# Polar and hydrophobic demands at one face of an alanine–tRNA ligase-like domain

## The chemical problem

The target is an alanine–tRNA ligase-like protein from rosids, possibly a single domain of it. Its binding site asks for several kinds of chemistry at once. The strand from Met1 to Asp6 offers backbone groups that a binder strand can pair with. Beside it lies a hydrophobic patch that includes Phe3, Trp33, Met67 and Leu78. Further along, Lys11 and Lys49 bring positive charge, while Ser54, Gly55 and Gln56 form a small, polar stretch. A binder must bury the greasy parts without leaving the polar ones unsatisfied.

Target sequence: MVFSTDETTKKAVVCAGVPLNGSQGKQLEVSEWLTKALQPLKGRCGKGKGGLASGQGTDASQIKEAMDLATSFASLKLSK

The starting binder is a 68-residue minibinder. Its helix 1 runs over the target's lysines and Ser54, its strand 1 pairs with the target's first strand, and its helix 2 covers Val2 and Cys15.

Starting binder sequence: SNMLDDLSDVLDDTLAEFAKDGEAGKPGSKTKIYTVVPGKPIKEIKVDAPITKDIIKDAFAKVLAEMS

Predicted complex (target, then binder):
Amino acid sequence: MVFSTDETTKKAVVCAGVPLNGSQGKQLEVSEWLTKALQPLKGRCGKGKGGLASGQGTDASQIKEAMDLATSFASLKLSK
Amino acid sequence: SNMLDDLSDVLDDTLAEFAKDGEAGKPGSKTKIYTVVPGKPIKEIKVDAPITKDIIKDAFAKVLAEMS
């Protein structure tokens, strides 16, 4: 998952992906993962394609919480 | 299928919404990138440029390599 923040406006563009042909793609749904990370950023998951999704966050002040949620969600889904 | 080409298509809509803010992505803006790979430390990258599709694609390619 990649978080890109604008230092001036404190807005973010976030994108996520998993390989479709790997075991990670069966365990970690990309739209669900991105939606989880965007919650602290006051954002919503945008259009997805394949194993990819992107969205924007309007408030990057909680970027550390967003990264922590993204890490925890993925670790839980991939722990099987 | 090429995941970086798919990423380009997905980012088109997101960056269009991002650019509607008249101050976001202006020349002189600076970008801070955080890459999150499960099981790896979070990386921070400072870019002395506005957010662009190419900057995001380059960072994402590194993430895909680390997730394999």

Structures and rankings alike are a prediction model's view of the interface, not laboratory results.

## The end of helix 1 and the neighbouring loop

Trial 1 combines p.Phe18Tyr with p.Glu23Asp. Binder Phe18, on helix 1, lies against target Lys11, Ala12 and Val13; binder Glu23, in the loop that follows, only grazes target Thr9. The pair ranks level with the template, which stays as it is. Tyr18 gains a hydrogen bond to target Asp6 and touches Val13 and Gln56, but gives up Lys11 and Ala12. Asp23 still just grazes Thr9. The new polar contact may simply offset the lost ones.

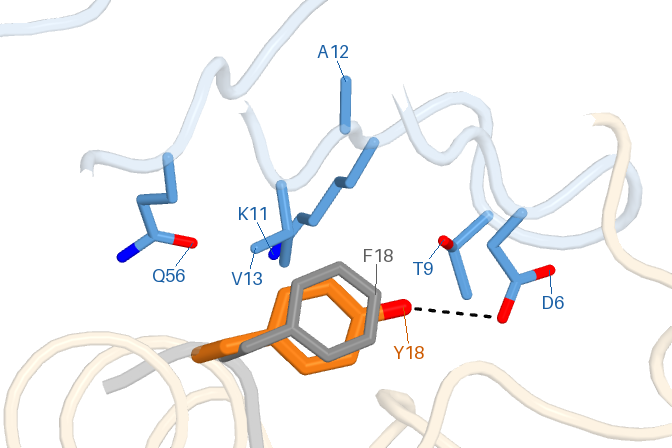
Close-up of p.Phe18Tyr in trial 1, with the old side chain gray, the new one orange, and the target's Asp6, Thr9, Lys11, Ala12, Val13 and Gln56 blue. Each close-up shows one of several predicted models, with close polar atoms joined by dashes; the text follows the consensus of the predictions, so the two can differ.

Trial 2 pairs p.Phe18Tyr with p.Asp6Glu. Binder Asp6, near the start of helix 1, forms a salt bridge with target Lys49, and Phe18 has the contacts described above. Again the ranking is about the same, and the template is kept. Glu6 loses the salt bridge and only brushes target Leu52, while Tyr18 bonds to target Asp6 and keeps Lys11 and Val13. The modelled interface seems able to spare that salt bridge, perhaps because binder Asp9 also pairs with Lys49.

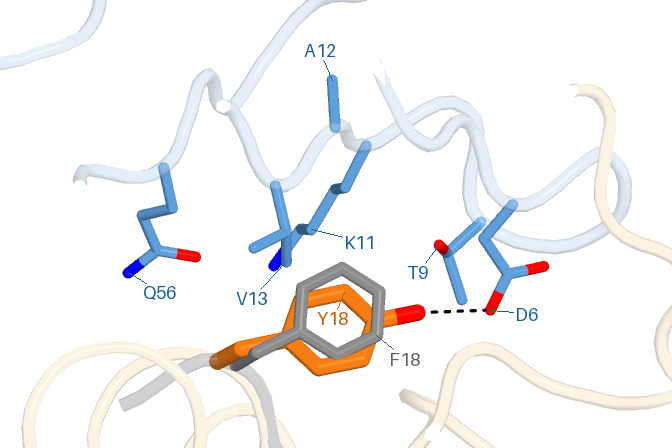
Close-up of p.Phe18Tyr in trial 2, with the target's Asp6, Thr9, Lys11, Ala12, Val13 and Gln56.

Trial 3 sets p.Phe18Tyr beside p.Lys32Thr. Binder Lys32, on strand 1, pairs through its backbone with target Thr5. The modelled interface neither improves nor deteriorates appreciably, so the template stands. Thr32 keeps the backbone pairing and adds a hydrogen bond to target Glu7; Tyr18 once more reaches target Asp6. A short polar side chain is apparently acceptable at position 32, since the backbone does much of the work there.

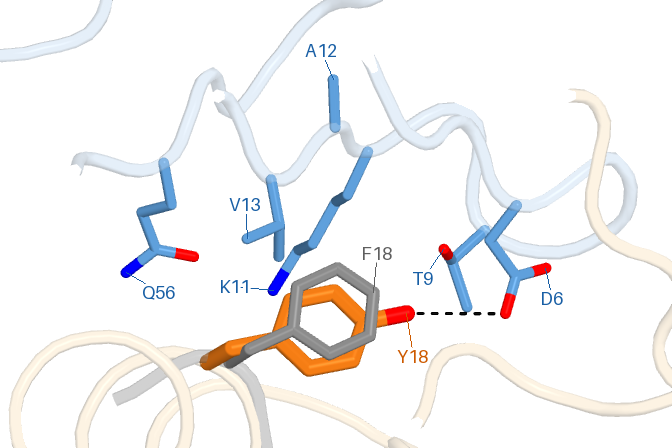
Close-up of p.Phe18Tyr in trial 3, with the target's Asp6, Thr9, Lys11, Ala12, Val13 and Gln56.

Trial 4 joins p.Phe18Pro to p.Lys32Ala, at the same two positions and against the same template. This version is expected to be a weaker binder, and it is not carried forward. Pro18 has no lasting contact with the target, and binder Asp21 loses its salt bridge with target Lys11. Ala32 retains the backbone pairing with Thr5. Proline fits poorly within a helix and lacks the aromatic ring, which probably hurts, but the trial cannot separate its effect from that of Ala32.

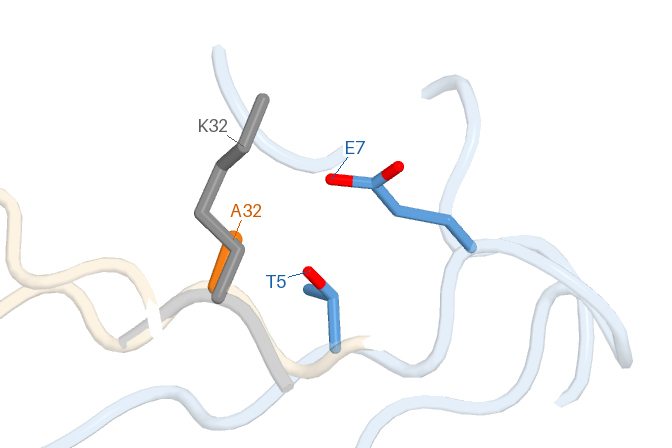
Close-up of p.Lys32Ala in trial 4, with the target's Thr5 and Glu7.

## The loop that leads into strand 1

Trial 5 brings together p.Asp6Glu and p.Ser29Asn. Binder Asp6 holds its salt bridge with target Lys49, while binder Ser29 sits lightly against target Asp6 and Thr8. The double substitution ranks higher and becomes the new template. Asn29 now hydrogen-bonds to both Asp6 and Thr8, whereas Glu6 only skims Lys49 and Leu52. The larger amide side chain plausibly reaches polar partners that serine does not, though the gain belongs to the pair as tested.

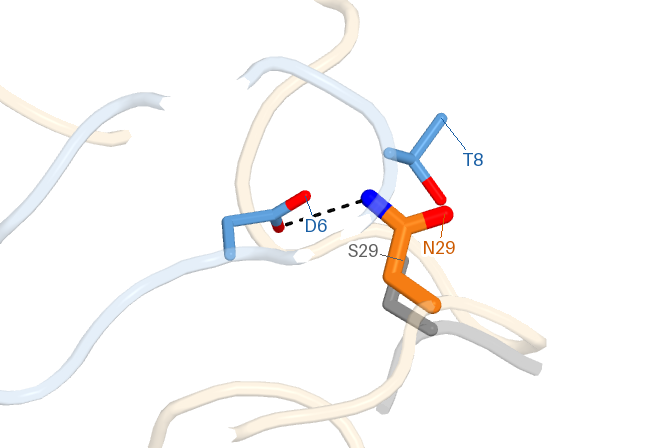
Close-up of p.Ser29Asn in trial 5, with the target's Asp6 and Thr8.

## Strand 1 against the target's first strand

Trial 6 makes one substitution, p.Val36Lys. Binder Val36 pairs through its backbone with target Met1 and rests its side chain on Phe3 and Met67. The modelled interface deteriorates, and the template is retained. Lys36 keeps the backbone pairing but loses both side-chain contacts, and binder Pro38 nearby lets go of target Trp33 and Ala74. A charged chain is likely a poor match for this hydrophobic patch.

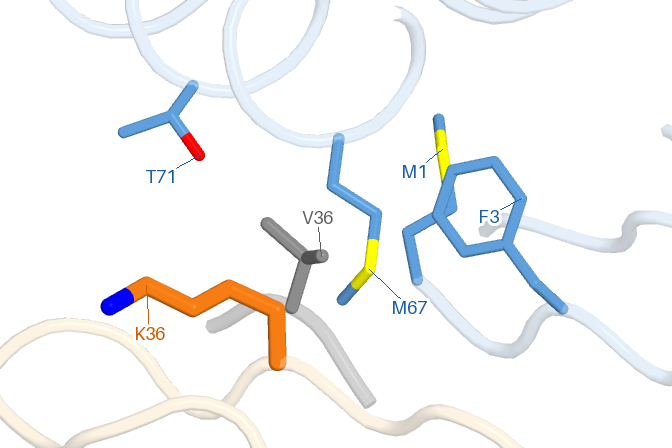
Close-up of p.Val36Lys in trial 6, with the target's Met1, Phe3, Met67 and Thr71.

Trial 7 returns position 29 to serine with p.Asn29Ser and adds p.Lys30Val. In the template, Asn29 bonds to target Asp6 and Thr8, and Lys30 pairs through its backbone with target Glu7. The result ranks lower, leaving the template unchanged. Ser29 loses its hydrogen bonds; Val30 keeps the backbone pairing and leans on Glu7. Placing a nonpolar side chain beside an acid offers little compensation, although the two substitutions are not separated.

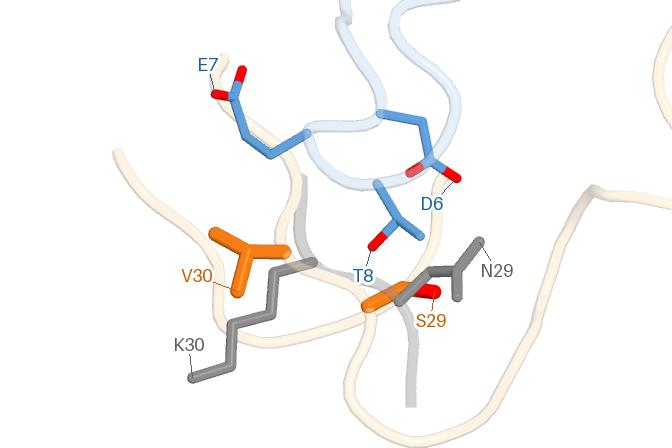
Close-up of p.Lys30Val and p.Asn29Ser in trial 7, with the target's Asp6, Glu7 and Thr8.

Trial 8 again includes p.Asn29Ser, now with p.Thr35Leu. Asn29 has the same polar contacts as before, and binder Thr35 lies only lightly against target Met1 and Val2. A weaker binder is predicted, and the template does not change. Ser29 once more lacks the hydrogen bonds. Leu35 settles against Val2, but binder Tyr34 loses target Thr5 and Pro38 loses Leu78. The added hydrophobic contact does not appear to repay these losses; which substitution costs more is unresolved.

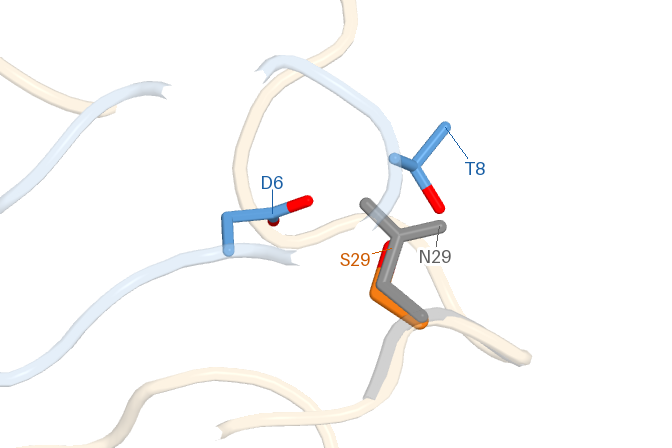
Close-up of p.Asn29Ser in trial 8, with the target's Asp6 and Thr8.

## Helix 1 over Ser54

Trial 9 tests p.Val10Asp alone. Binder Val10, on helix 1, touches target Lys49, Ala53 and Ser54, and its backbone hydrogen-bonds to Ser54. The design is expected to be a far stronger binder and becomes the template. The Asp10 side chain hydrogen-bonds to Ser54 itself and to its backbone, and also meets Leu52. These gains come even though binder Asp9 loses its salt bridge with Lys49. A polar, acidic side chain probably suits Ser54 better than valine does. Elsewhere, the backbone of binder Phe18 now bonds to target Lys11.

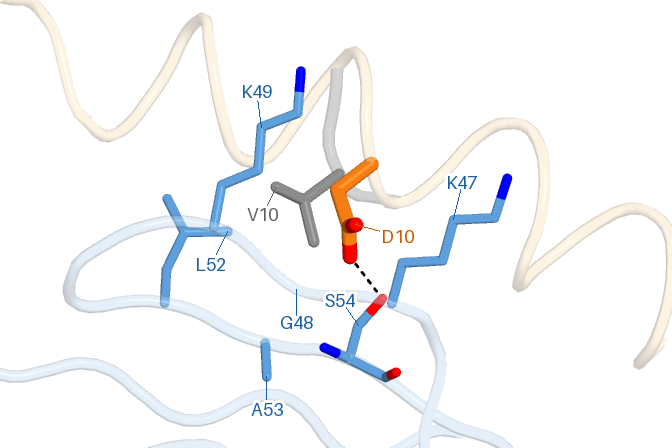
Close-up of p.Val10Asp in trial 9, with the target's Lys47, Gly48, Lys49, Leu52, Ala53 and Ser54.

## Return to the loop and the end of helix 1

Trial 10 isolates p.Glu23Asp, at the position where glutamate lightly meets target Thr9. The modelled interface deteriorates, and the template is kept. Asp23 still grazes Thr9 but now also comes near target Asp6. Two like charges close together may carry a cost, though such slight contacts explain the drop only tentatively.

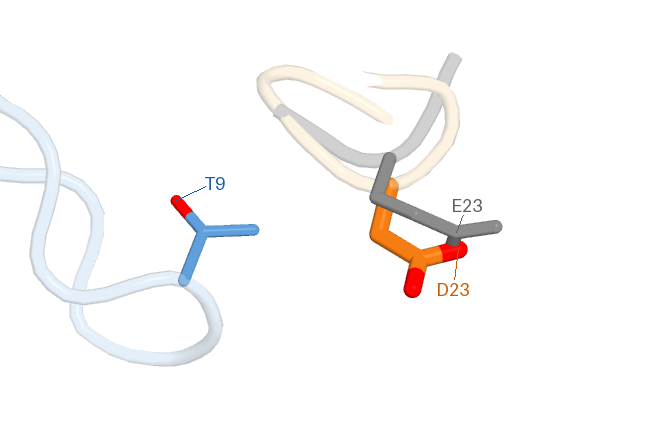
Close-up of p.Glu23Asp in trial 10, with the target's Thr9.

Trial 11 repeats the pairing of p.Phe18Tyr and p.Lys32Thr on the present template. Here Phe18 touches target Asp6, Lys11, Ala12 and Val13 as well as making its backbone bond to Lys11, and Lys32 adds a salt bridge with target Glu7 to its backbone pairing. The design ranks far lower and is set aside. Tyr18 keeps only Lys11 and Val13, without the backbone bond; Thr32 trades the salt bridge for a hydrogen bond to Glu7. The lost contacts around position 18 may matter most, but the pair alone cannot show it.

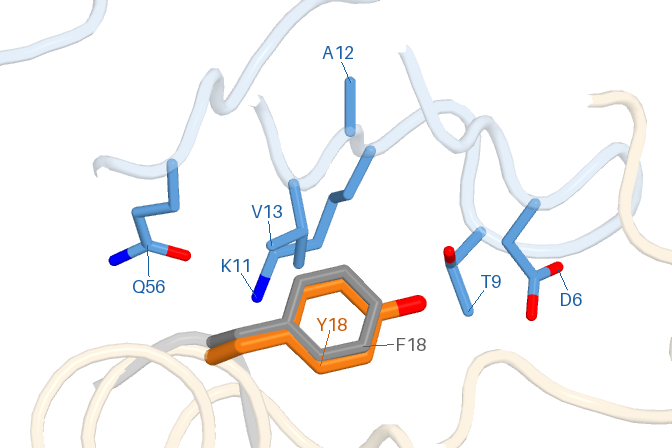
Close-up of p.Phe18Tyr in trial 11, with the target's Asp6, Thr9, Lys11, Ala12, Val13 and Gln56.

Trial 12 couples p.Phe18Tyr with p.Asp10Val, which restores the starting valine. Asp10 holds Ser54 through its side chain, and Phe18 has the contacts just listed. A far weaker binder is predicted, so the template remains. Val10 goes back to a backbone bond with Ser54. Tyr18 bonds to target Asp6, yet the backbone bond to Lys11 is gone. Losing the acid's polar contacts is a likely part of the cost.

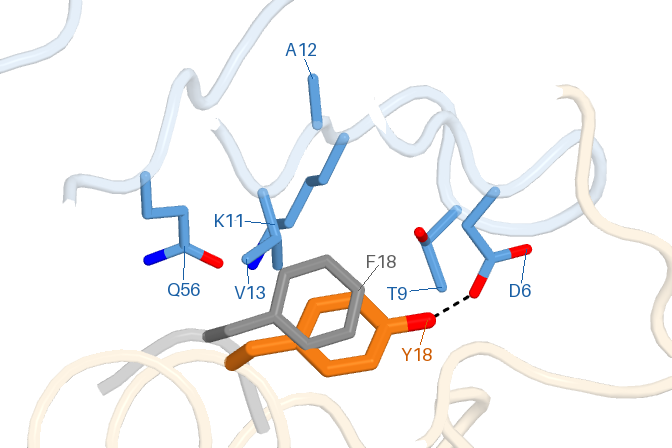
Close-up of p.Phe18Tyr in trial 12, with the target's Asp6, Thr9, Lys11, Ala12, Val13 and Gln56.

Trial 13 makes p.Lys32Thr alone, replacing the side chain that forms the salt bridge with target Glu7. The ranking barely moves, and the template is unchanged. Thr32 keeps the backbone pairing with Thr5 and hydrogen-bonds to Glu7, while binder Lys46 takes up a salt bridge with that same glutamate. This replacement of charge probably helps to explain the tolerance.

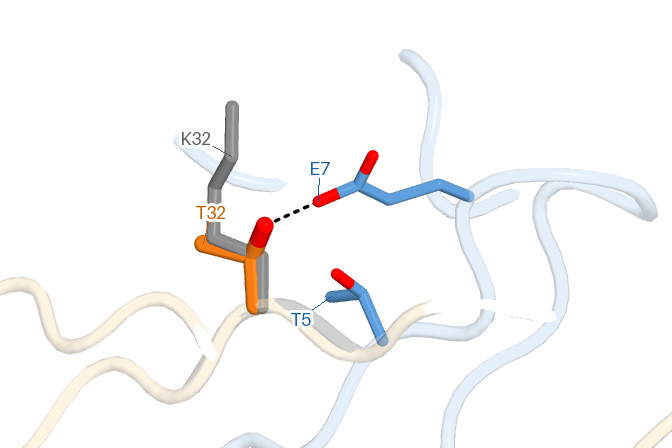
Close-up of p.Lys32Thr in trial 13, with the target's Thr5 and Glu7.

Trial 14 examines p.Phe18Tyr by itself, with Phe18 still set against target Asp6, Lys11, Ala12 and Val13. The modelled interface deteriorates greatly, and the template stays. Tyr18 gains a hydrogen bond to Asp6 and a backbone bond to Gln56, but loses Ala12 and the backbone bond to Lys11. The added hydroxyl makes the ring more polar, which may fit this partly hydrophobic spot less well now that phenylalanine is so well placed.

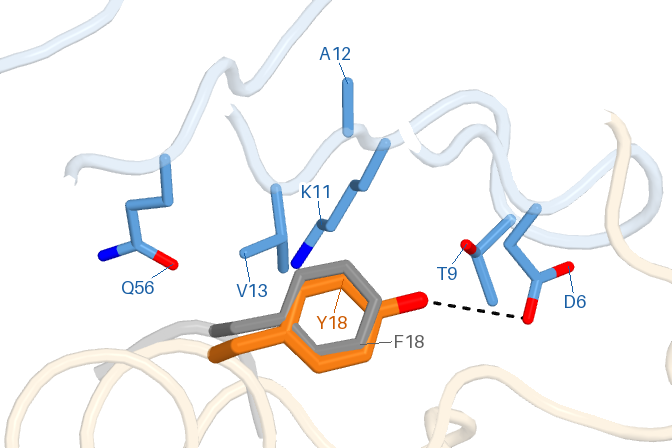
Close-up of p.Phe18Tyr in trial 14, with the target's Asp6, Thr9, Lys11, Ala12, Val13 and Gln56.

Trial 15 puts p.Phe18Tyr together with p.Thr35Leu; Thr35 still lies lightly on target Met1 and Val2. This combination ranks far lower and is not adopted. Tyr18 touches only Lys11 and Val13, and Leu35 gains Val2. Binder Asp10 also loses Leu52. One more hydrophobic contact evidently does not offset the rest, and the share due to Leu35 remains unknown.

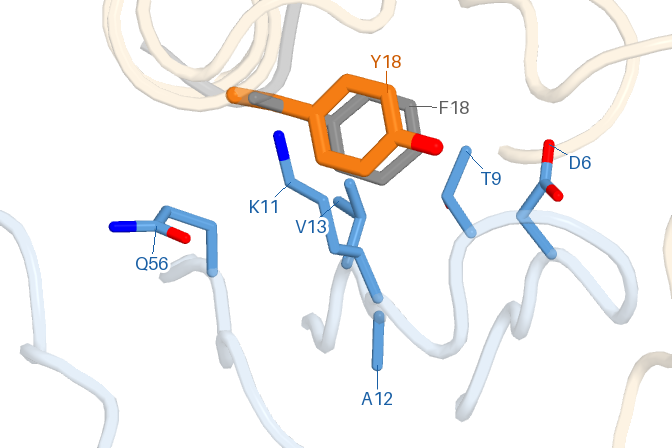
Close-up of p.Phe18Tyr in trial 15, with the target's Asp6, Thr9, Lys11, Ala12, Val13 and Gln56.

Trial 16 unites p.Asp10Val with p.Ile33Val. Asp10 bonds to target Ser54, and binder Ile33, on strand 1, rests on target Ser4. The design is expected to be a far weaker binder, and the template is kept. Val10 retains only a backbone bond to Ser54, and the smaller Val33 merely skims Val2, Phe3 and Ser4. Loss of the acidic side chain again offers a plausible reason, with an unmeasured contribution from position 33.

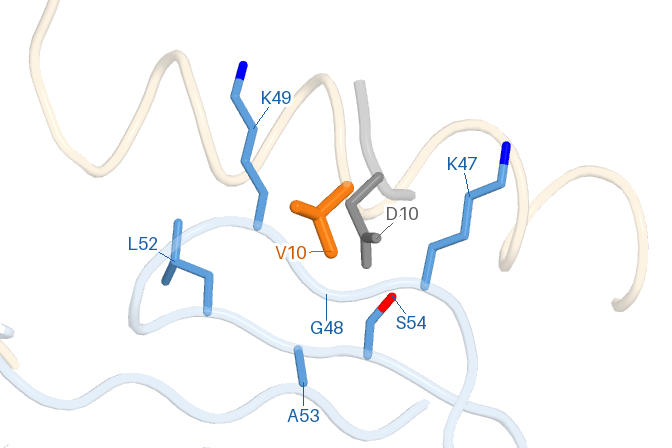
Close-up of p.Asp10Val in trial 16, with the target's Lys47, Gly48, Lys49, Leu52, Ala53 and Ser54.

## The best design and what the target wants

The best design is the template set in trial 9. It carries p.Asp6Glu, p.Ser29Asn and p.Val10Asp, and is predicted to bind far more strongly than the start.

Final binder sequence: SNMLDELSDDLDDTLAEFAKDGEAGKPGNKTKIYTVVPGKPIKEIKVDAPITKDIIKDAFAKVLAEMS

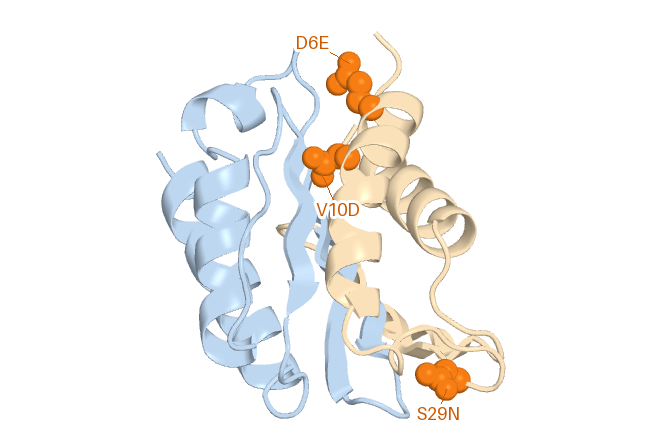
The whole final complex, with the target pale blue, the binder pale orange, and the side chains that differ from the start shown as orange spheres.

The predictions favor an acidic side chain at binder position 10, where aspartate meets target Ser54; both returns to valine rank far lower, though each comes with a second substitution. Position 18 calls for phenylalanine over target Lys11, Ala12 and Val13. Tyrosine is neutral in pairs on the starting design but costly alone once Asp10 is present, so its effect depends on context. Proline there is best avoided, with the caution that it was tested only alongside another change.

On strand 1, backbone pairing with the target's first strand runs through positions 30, 32, 34 and 36. Position 36 needs a hydrophobic side chain against Phe3 and Met67, not a charged one. Position 32 accepts lysine or threonine, both of which can engage Glu7. Leucine at position 35 shows no benefit in either pairing tried. In the loops, asparagine at position 29 is favored for its polar contacts with target Asp6 and Thr8, although it was never tested alone, and glutamate at position 23 is preferred to aspartate in the final setting. Glutamate at position 6 is compatible with the best design, but its own contribution remains open.